# Designing a minibinder for a carboxypeptidase regulatory-like domain

The target is a carboxypeptidase regulatory-like domain-containing protein from Planctomycetota.

Target sequence: MTVVMVMTVMSVMPAMTGCGGGVKKPKVYPATGTVTLGGKPLADATVSFVPSVGAPSDGRSDAAGKFTIMTNGKPGAALGQNKVTVSKFSGAAPTMPAAPTPDDMKKMYEKKKKGDREKGDVPEKYGRPDTSGLSAEVTTDGSKNVYTFELQD

Starting binder sequence: SEEDEEAIFEALAYLFNFALTRDEDYLEEFRERIEELIGDDPGNAENFRYFLYKFERAAERAEEGSEEAERDFRRALFDLADFAFDIVA

Modelled complex:
Amino acid sequence: MTVVMVMTVMSVMPAMTGCGGGVKKPKVYPATGTVTLGGKPLADATVSFVPSVGAPSDGRSDAAGKFTIMTNGKPGAALGQNKVTVSKFSGAAPTMPAAPTPDDMKKMYEKKKKGDREKGDVPEKYGRPDTSGLSAEVTTDGSKNVYTFELQD
Amino acid sequence: SEEDEEAIFEALAYLFNFALTRDEDYLEEFRERIEELIGDDPGNAENFRYFLYKFERAAERAEEGSEEAERDFRRALFDLADFAFDIVA
């Protein structure tokens, strides 16, 4: 019967369509900048630009805290207002449960509630679009799309 | 609520089973269940779009097999899970 036509419709979400050949490339504009934490350059951080519609874009900061925003391997970010996030983790990756059940998820939730979780290198608020307080207006003039994000620790 | 917590745990079990098996049916089930729980809340919808996109992109890159890509994939997975937990917090 009509099994998974809904799945096919949902797979048109833009997130996974950048694998080359036959897919329209989003129109993007150069966007670069620097990021600091507590007045010091923040290296190896992921800076994400989150538009109101469509797919986010991101870049990785270098040793000087400089980043270039990339969309599907091409330099640039979506036109208009973008919320910005910054995240960095230098610790070990979390351990995966071997046979995930809802009870395993409950145990993870309880650990989170106790504060028994590793912290990232950047205050958590900066890692979410709704709490970061960071934004960037991307214009068609790439020379004006240069941003400075000064994070407080 | 307790009902919302149980719904989140069920949805997240699907997500983690997708992470282990790459069976797209698990990811579809997770997405549908979270979308139902967040309804038309614009903040939750924006966050979900962000975390889901980052996870799916990381999952695609992890198929290339590098240790860095695997670490990024697990981090994106747990960040998405933390967002889901925050729906009921």

All structures and binding effects here are computed predictions, not measurements.

## The start of helix 3

Q: The first template, or best design so far, is the starting binder. Its Glu46 forms a salt bridge with target Lys83, and its Arg49 hydrogen-bonds to the backbone of target Pro51, Ser52 and Gly54. Does mutating both to Leu improve binding?

A: No, predicted binding is far worse. Leu46 has no stable contact, and the binder shifts, bringing Leu49 against target Met16 and Thr17. Leucine can supply neither charge nor side-chain hydrogen bonds, which probably explains the loss.

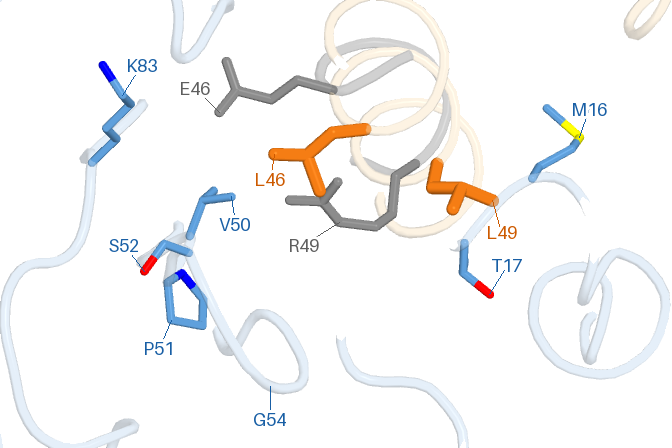
Binder Glu46 to Leu and Arg49 to Leu, old side chains gray and new ones orange, with target residues including Met16, Pro51 and Lys83 in blue. The close-ups each come from a single predicted structure, whose polar contacts are dashed; the text goes by what most predictions agree on, which may be fewer bonds.

## Helix 1

Q: Binder Phe16 nestles among target Met96, Pro97, Pro100, Met105 and Met108, while Glu56 has no lasting contact. Does Phe16 to Val with Glu56 to Gln weaken or strengthen the association?

A: It weakens it in the model. Val16 reaches only target Thr101 and Met105, and the binder moves. Valine is probably too small for this hydrophobic patch.

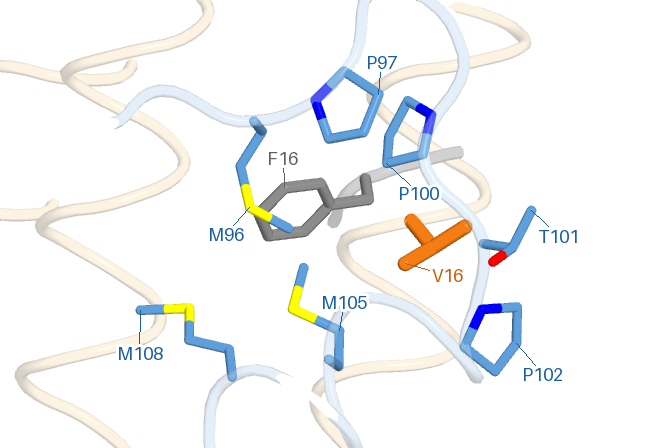
Binder Phe16 to Val, with target Met96, Pro100, Met105 and Met108.

Q: Binder Phe9 lies against Pro102, Met105, Lys106 and Tyr109 on a target helix; Arg31, in binder helix 2, has no stable partner. Is Phe9 to Trp with Arg31 to Glu worse at binding than the template?

A: No, it is predicted to be about equivalent. Trp9 keeps the same partners despite a shift in the binder's position, suggesting room for a larger ring.

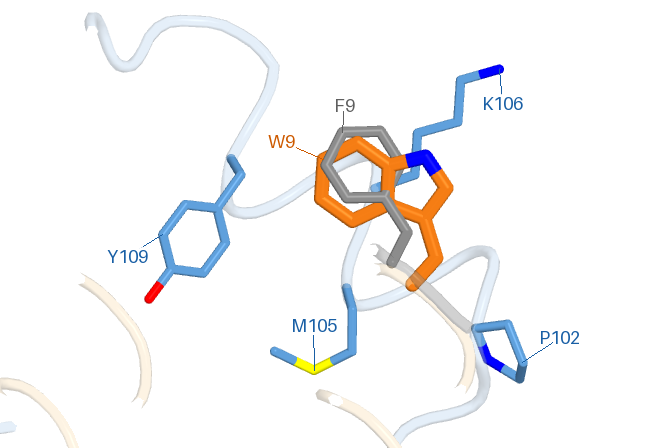
Binder Phe9 to Trp, with target Pro102, Met105, Lys106 and Tyr109.

## The hydrophobic faces of helices 1, 3 and 4

Q: Binder Phe51 rests on target Arg128, and the terminal Ala89 grazes target Tyr109. Any binding benefit from Phe51 to Tyr with Ala89 to Lys?

A: None; the pair is a predicted liability. Tyr51 only brushes target Gly127, Arg128 and Pro129, and Lys89 finds no partner. The added hydroxyl may unseat the ring from the arginine, though the lysine could share the blame.

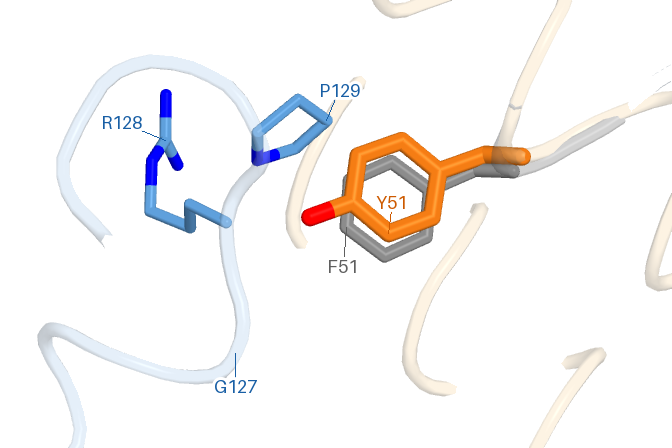
Binder Phe51 to Tyr, with target Gly127, Arg128 and Pro129.

Q: Binder Ala13 touches target Thr101 and Pro102, and Phe85, in helix 4, covers target Met105, Met108, Tyr109 and Lys112. Good or bad for binding: Ala13 to Gly with Phe85 to Ile?

A: Bad, by prediction. Gly13 merely skims target Met105, Ile85 no longer reaches it, and helix 1 loses hold of target Pro102. Both mutations remove nonpolar surface, and glycine may also loosen the helix.

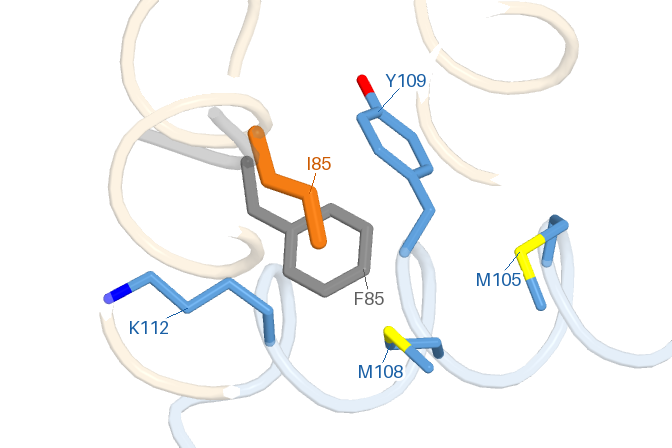
Binder Phe85 to Ile, with target Met105, Met108, Tyr109 and Lys112.

Q: Binder Tyr50 sits on target Ser48, Val50, Pro56, Thr85 and Pro129, hydrogen-bonding to Thr85. Binder Asp72 hardly touches target Arg60. Do Tyr50 to Phe and Asp72 to Glu improve binding?

A: Yes, predicted binding goes up, and this becomes the template. Phe50 keeps most of the packing without the hydrogen bond, while Glu72 forms a salt bridge with target Arg60. The largely nonpolar site may prefer a plain ring, or glutamate's extra reach may help; the trial cannot separate the two.

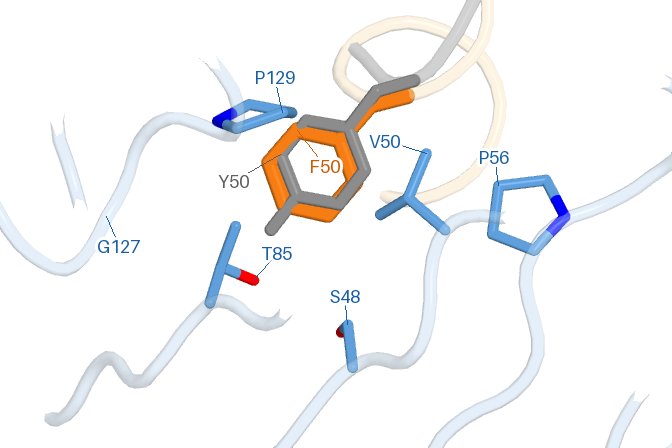
Binder Tyr50 to Phe, with target Ser48, Val50, Thr85 and Pro129.

Q: Binder Phe78 contacts target Pro94 and Met108, while Phe85 spans the target helix from Met105 to Lys112. Does Phe78 to Met with Phe85 to Leu weaken or strengthen the association?

A: It weakens it greatly in the model. Met78 loses target Met108, and Leu85 loses target Met105. Broad rings probably cover these methionines better than aliphatic side chains do.

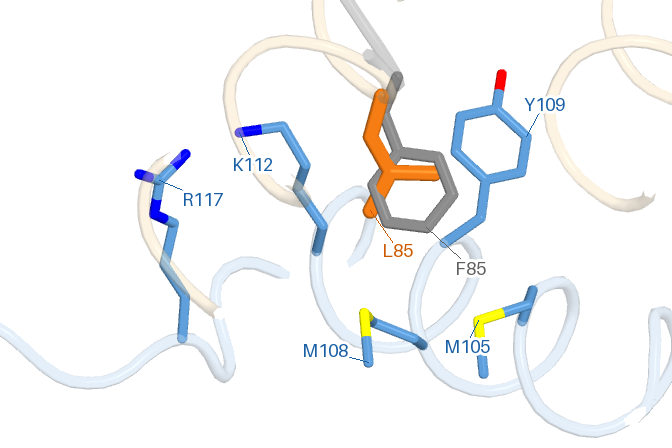
Binder Phe85 to Leu, with target Met105, Met108, Tyr109 and Lys112.

Q: With binder Phe51 on target Arg128 and Phe85 along the target helix, is Phe51 to Tyr with Phe85 to Met worse at binding than the template?

A: Yes, it is predicted to be much worse. Tyr51 again makes only glancing contact, and Met85 retains just target Tyr109. Ile, Leu and Met at binder position 85 all lose target Met105, suggesting that the ring matters, although each comes with another mutation.

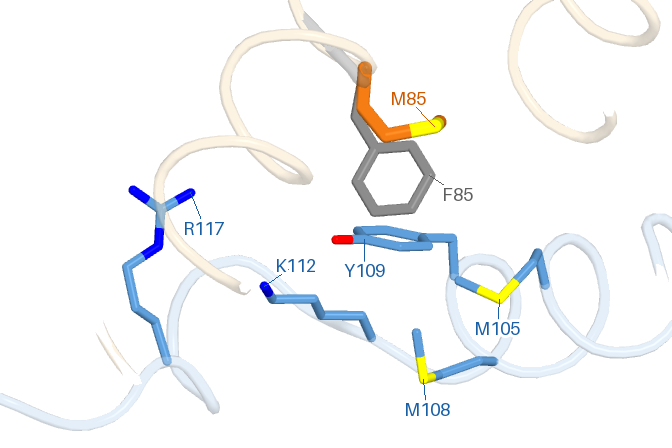
Binder Phe85 to Met, with target Met105, Met108, Tyr109 and Lys112.

Q: Binder Leu12 leans on target Met105, and Glu72 pairs with target Arg60. Any binding benefit from Leu12 to Phe with Glu72 back to Asp?

A: None; the computed penalty is large. Phe12 still touches Met105 and Asp72 still pairs with Arg60, so their own contacts do not explain it. Elsewhere, binder Phe85 loses Met105, perhaps crowded by the new ring, and binder Glu68 loses its salt bridge to Arg60.

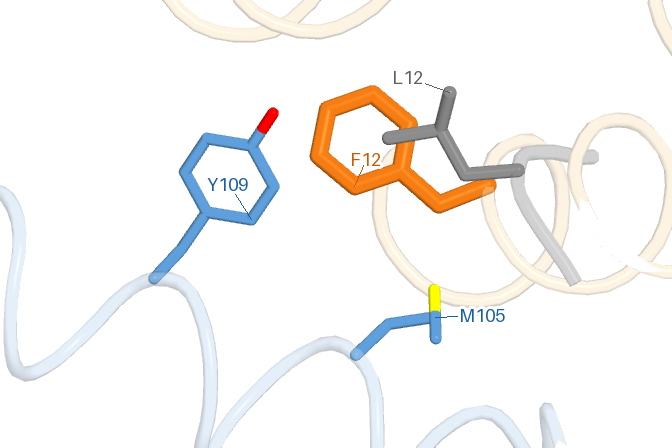
Binder Leu12 to Phe, with target Met105 and Tyr109.

## Contacts with the target's loops

Q: Binder Asn47 hydrogen-bonds to target Asp130, and Arg71 touches target Ala93. Good or bad for binding: Asn47 to Glu with Arg71 to Lys?

A: Neither, according to the prediction. Glu47 gains a salt bridge with target Arg128 and bonds to the Asp130 backbone, but sits near that residue's negative charge. Attraction and repulsion may cancel. Lys71 keeps the Ala93 contact.

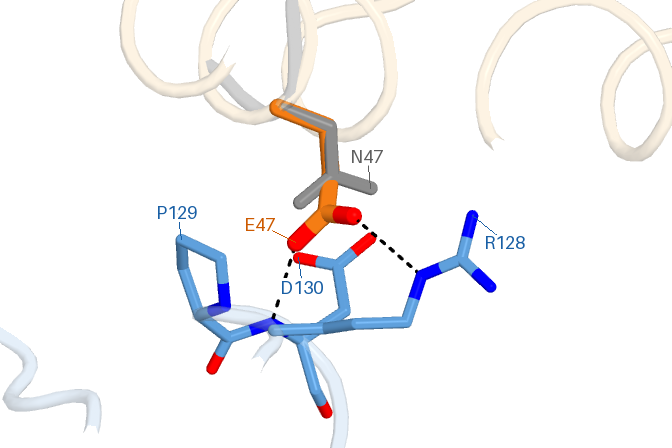
Binder Asn47 to Glu, with target Arg128, Pro129 and Asp130.

Q: Binder Tyr53 rests on target Pro56 and hydrogen-bonds to its backbone and to target Asp58; binder Glu60 has no stable contact. Do Tyr53 to Ala and Glu60 to Gln improve binding?

A: No, predicted binding stays about the same. Ala53 still touches Pro56, binder Phe50 now does too, and binder Arg57 takes over the backbone hydrogen bond. These neighbors may compensate for the missing ring.

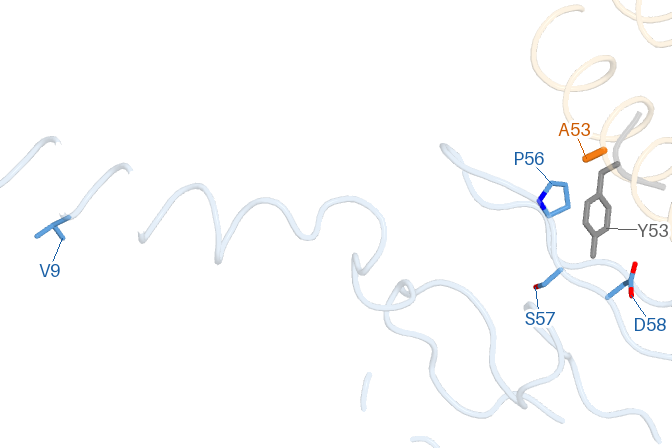
Binder Tyr53 to Ala, with target Pro56, Ser57 and Asp58.

Q: Binder Leu20 lies against target Met96 and Pro100, and Arg71 against target Ala93. Does Leu20 to Arg with Arg71 to Lys weaken or strengthen the association?

A: It does neither in the model. Arg20 trades its packing for a hydrogen bond to the backbone of target Ala98, and Lys71 stays on Ala93. Exposed backbone in this loop may make a polar contact a fair exchange.

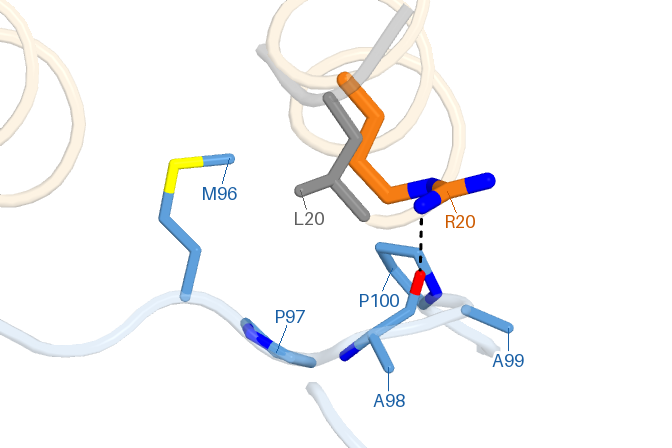
Binder Leu20 to Arg, with target Met96, Ala98 and Pro100.

Q: Binder Asn47 hydrogen-bonds to target Asp130, and Arg75, in helix 4, lies on target Phe89. Is Asn47 to Asp with Arg75 to Ile worse at binding than the template?

A: No, it is predicted to be better, and it becomes the template. Asp47 bonds to the Asp130 backbone despite the nearby like charge, and Ile75 stays on Phe89. A compact hydrophobic side chain may suit that ring better than arginine, but the contacts change little and neither mutation can be credited alone.

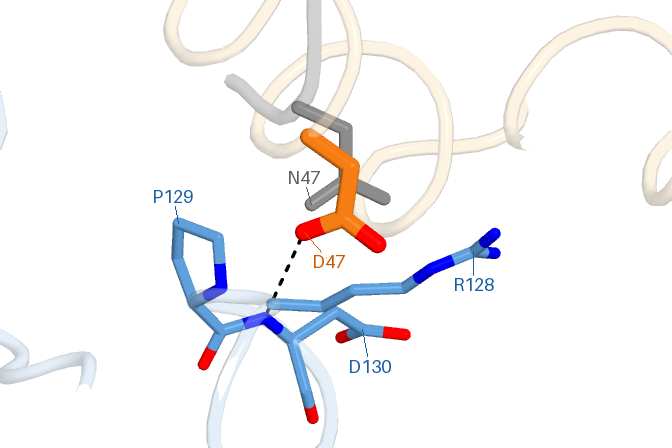
Binder Asn47 to Asp, with target Arg128, Pro129 and Asp130.

Q: Binder Ile75 contacts target Phe89, while Phe83 just grazes target Arg128. Any binding benefit from Ile75 to His with Phe83 to Leu?

A: None; predicted binding falls. His75 keeps Phe89, adds target Ala93 and bonds to the backbone of target Gly91, and Leu83 settles on Arg128. These gains do not explain the result. Losses elsewhere may matter more: binder Phe16 leaves target Met108, and binder Arg71 loses its bond to the Phe89 backbone.

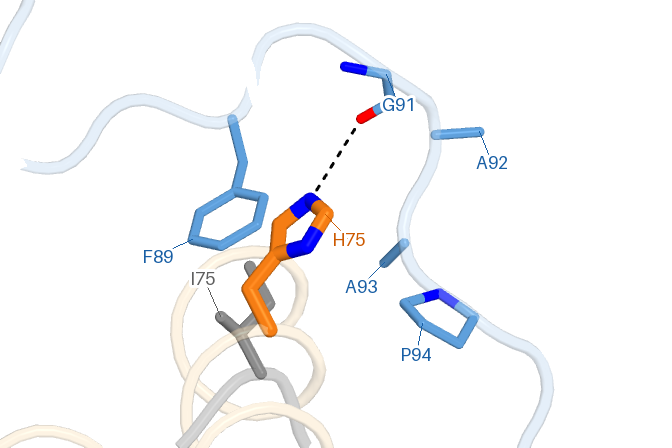
Binder Ile75 to His, with target Phe89, Gly91 and Ala93.

## Around target Arg128 and Lys112

Q: Binder Phe51 rests on target Arg128, and Asp82 on target Lys112. Good or bad for binding: Phe51 to Tyr with Asp82 to Ser?

A: Very bad, by prediction. Ser82 still touches Lys112, but Tyr51 scarcely meets Arg128, and the binder shifts, shedding helix 1 contacts. Tyr51 again seems a poor fit, and losing a negative charge beside a lysine may add to the cost.

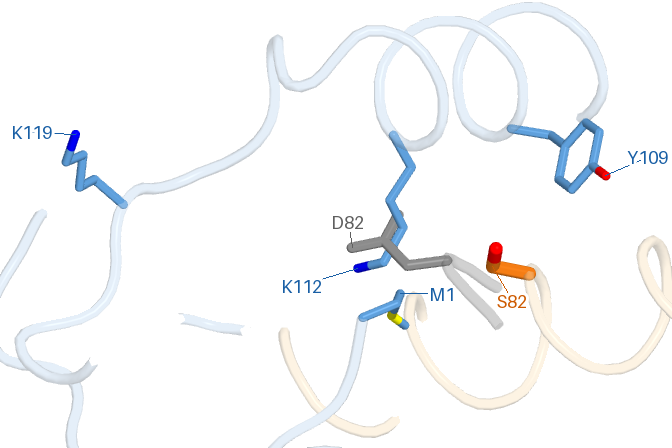
Binder Asp82 to Ser, with target Tyr109, Lys112 and Lys119.

Q: Binder Arg22, in a loop, has no stable target contact, while Phe51 packs against target Arg128. Do Arg22 to Phe and Phe51 to Glu improve binding?

A: No, predicted binding is far worse. The binder shifts, Phe22 meets target Thr8 and Val9, and Glu51 makes no lasting contact. Opposite charge alone apparently cannot replace a ring lying against the arginine, though Phe22 may also contribute.

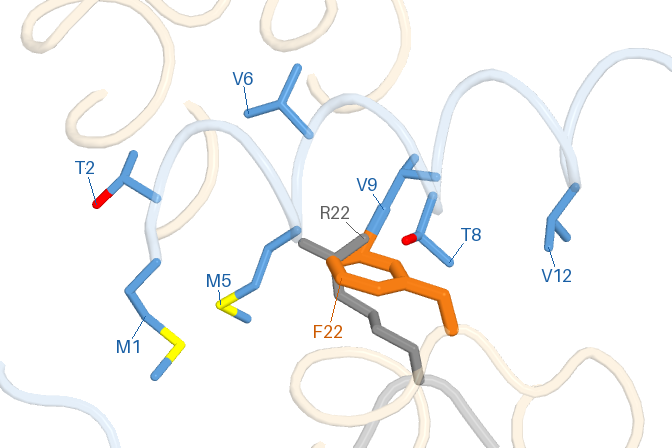
Binder Arg22 to Phe, with target Met5, Thr8, Val9 and Val12.

## What the target wants

The best design carries Asn47 to Asp, Tyr50 to Phe, Asp72 to Glu and Arg75 to Ile. It is predicted to bind better than the starting binder, with a confidently modelled interface.

Final binder sequence: SEEDEEAIFEALAYLFNFALTRDEDYLEEFRERIEELIGDDPGNAEDFRFFLYKFERAAERAEEGSEEAEREFRIALFDLADFAFDIVA

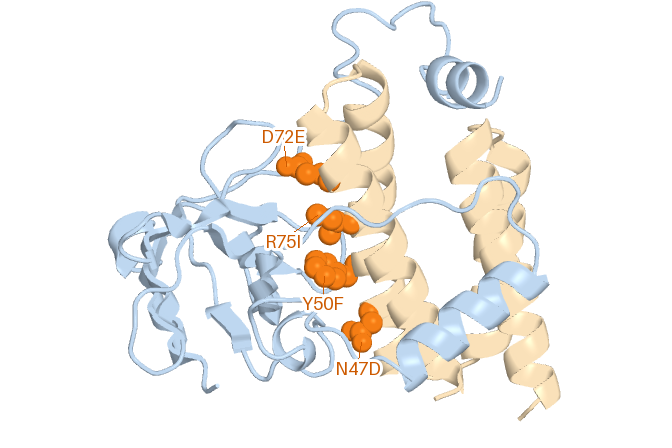
The final complex, with the target pale blue, the binder pale orange and the side chains that differ from the start as orange spheres.

The predictions favor aromatic cover for the target's methionine-rich helix and adjoining loop: binder Phe16, Phe78 and Phe85, with Phe or Trp at 9, and Leu12 and Ala13 alongside. They also favor binder Phe50 over target Val50 and Pro129, Phe51 against target Arg128, and Ile75 on target Phe89.

Among the polar positions, they favor keeping binder Glu46 for target Lys83, Arg49 for the backbone at target Pro51 and Gly54, and Asp82 near target Lys112. Asp47 and Glu72 belong to improved pairs, though the Glu72 salt bridge is absent from the final model. Binder positions 20, 53 and 71 appear tolerant.

Since every trial pairs mutations, single-position advice is an inference. The predictions argue against shrinking the rings at binder positions 16, 78 and 85, putting Tyr or Glu at 51, enlarging Leu12, or replacing the polar side chains at 46 and 49 with leucine.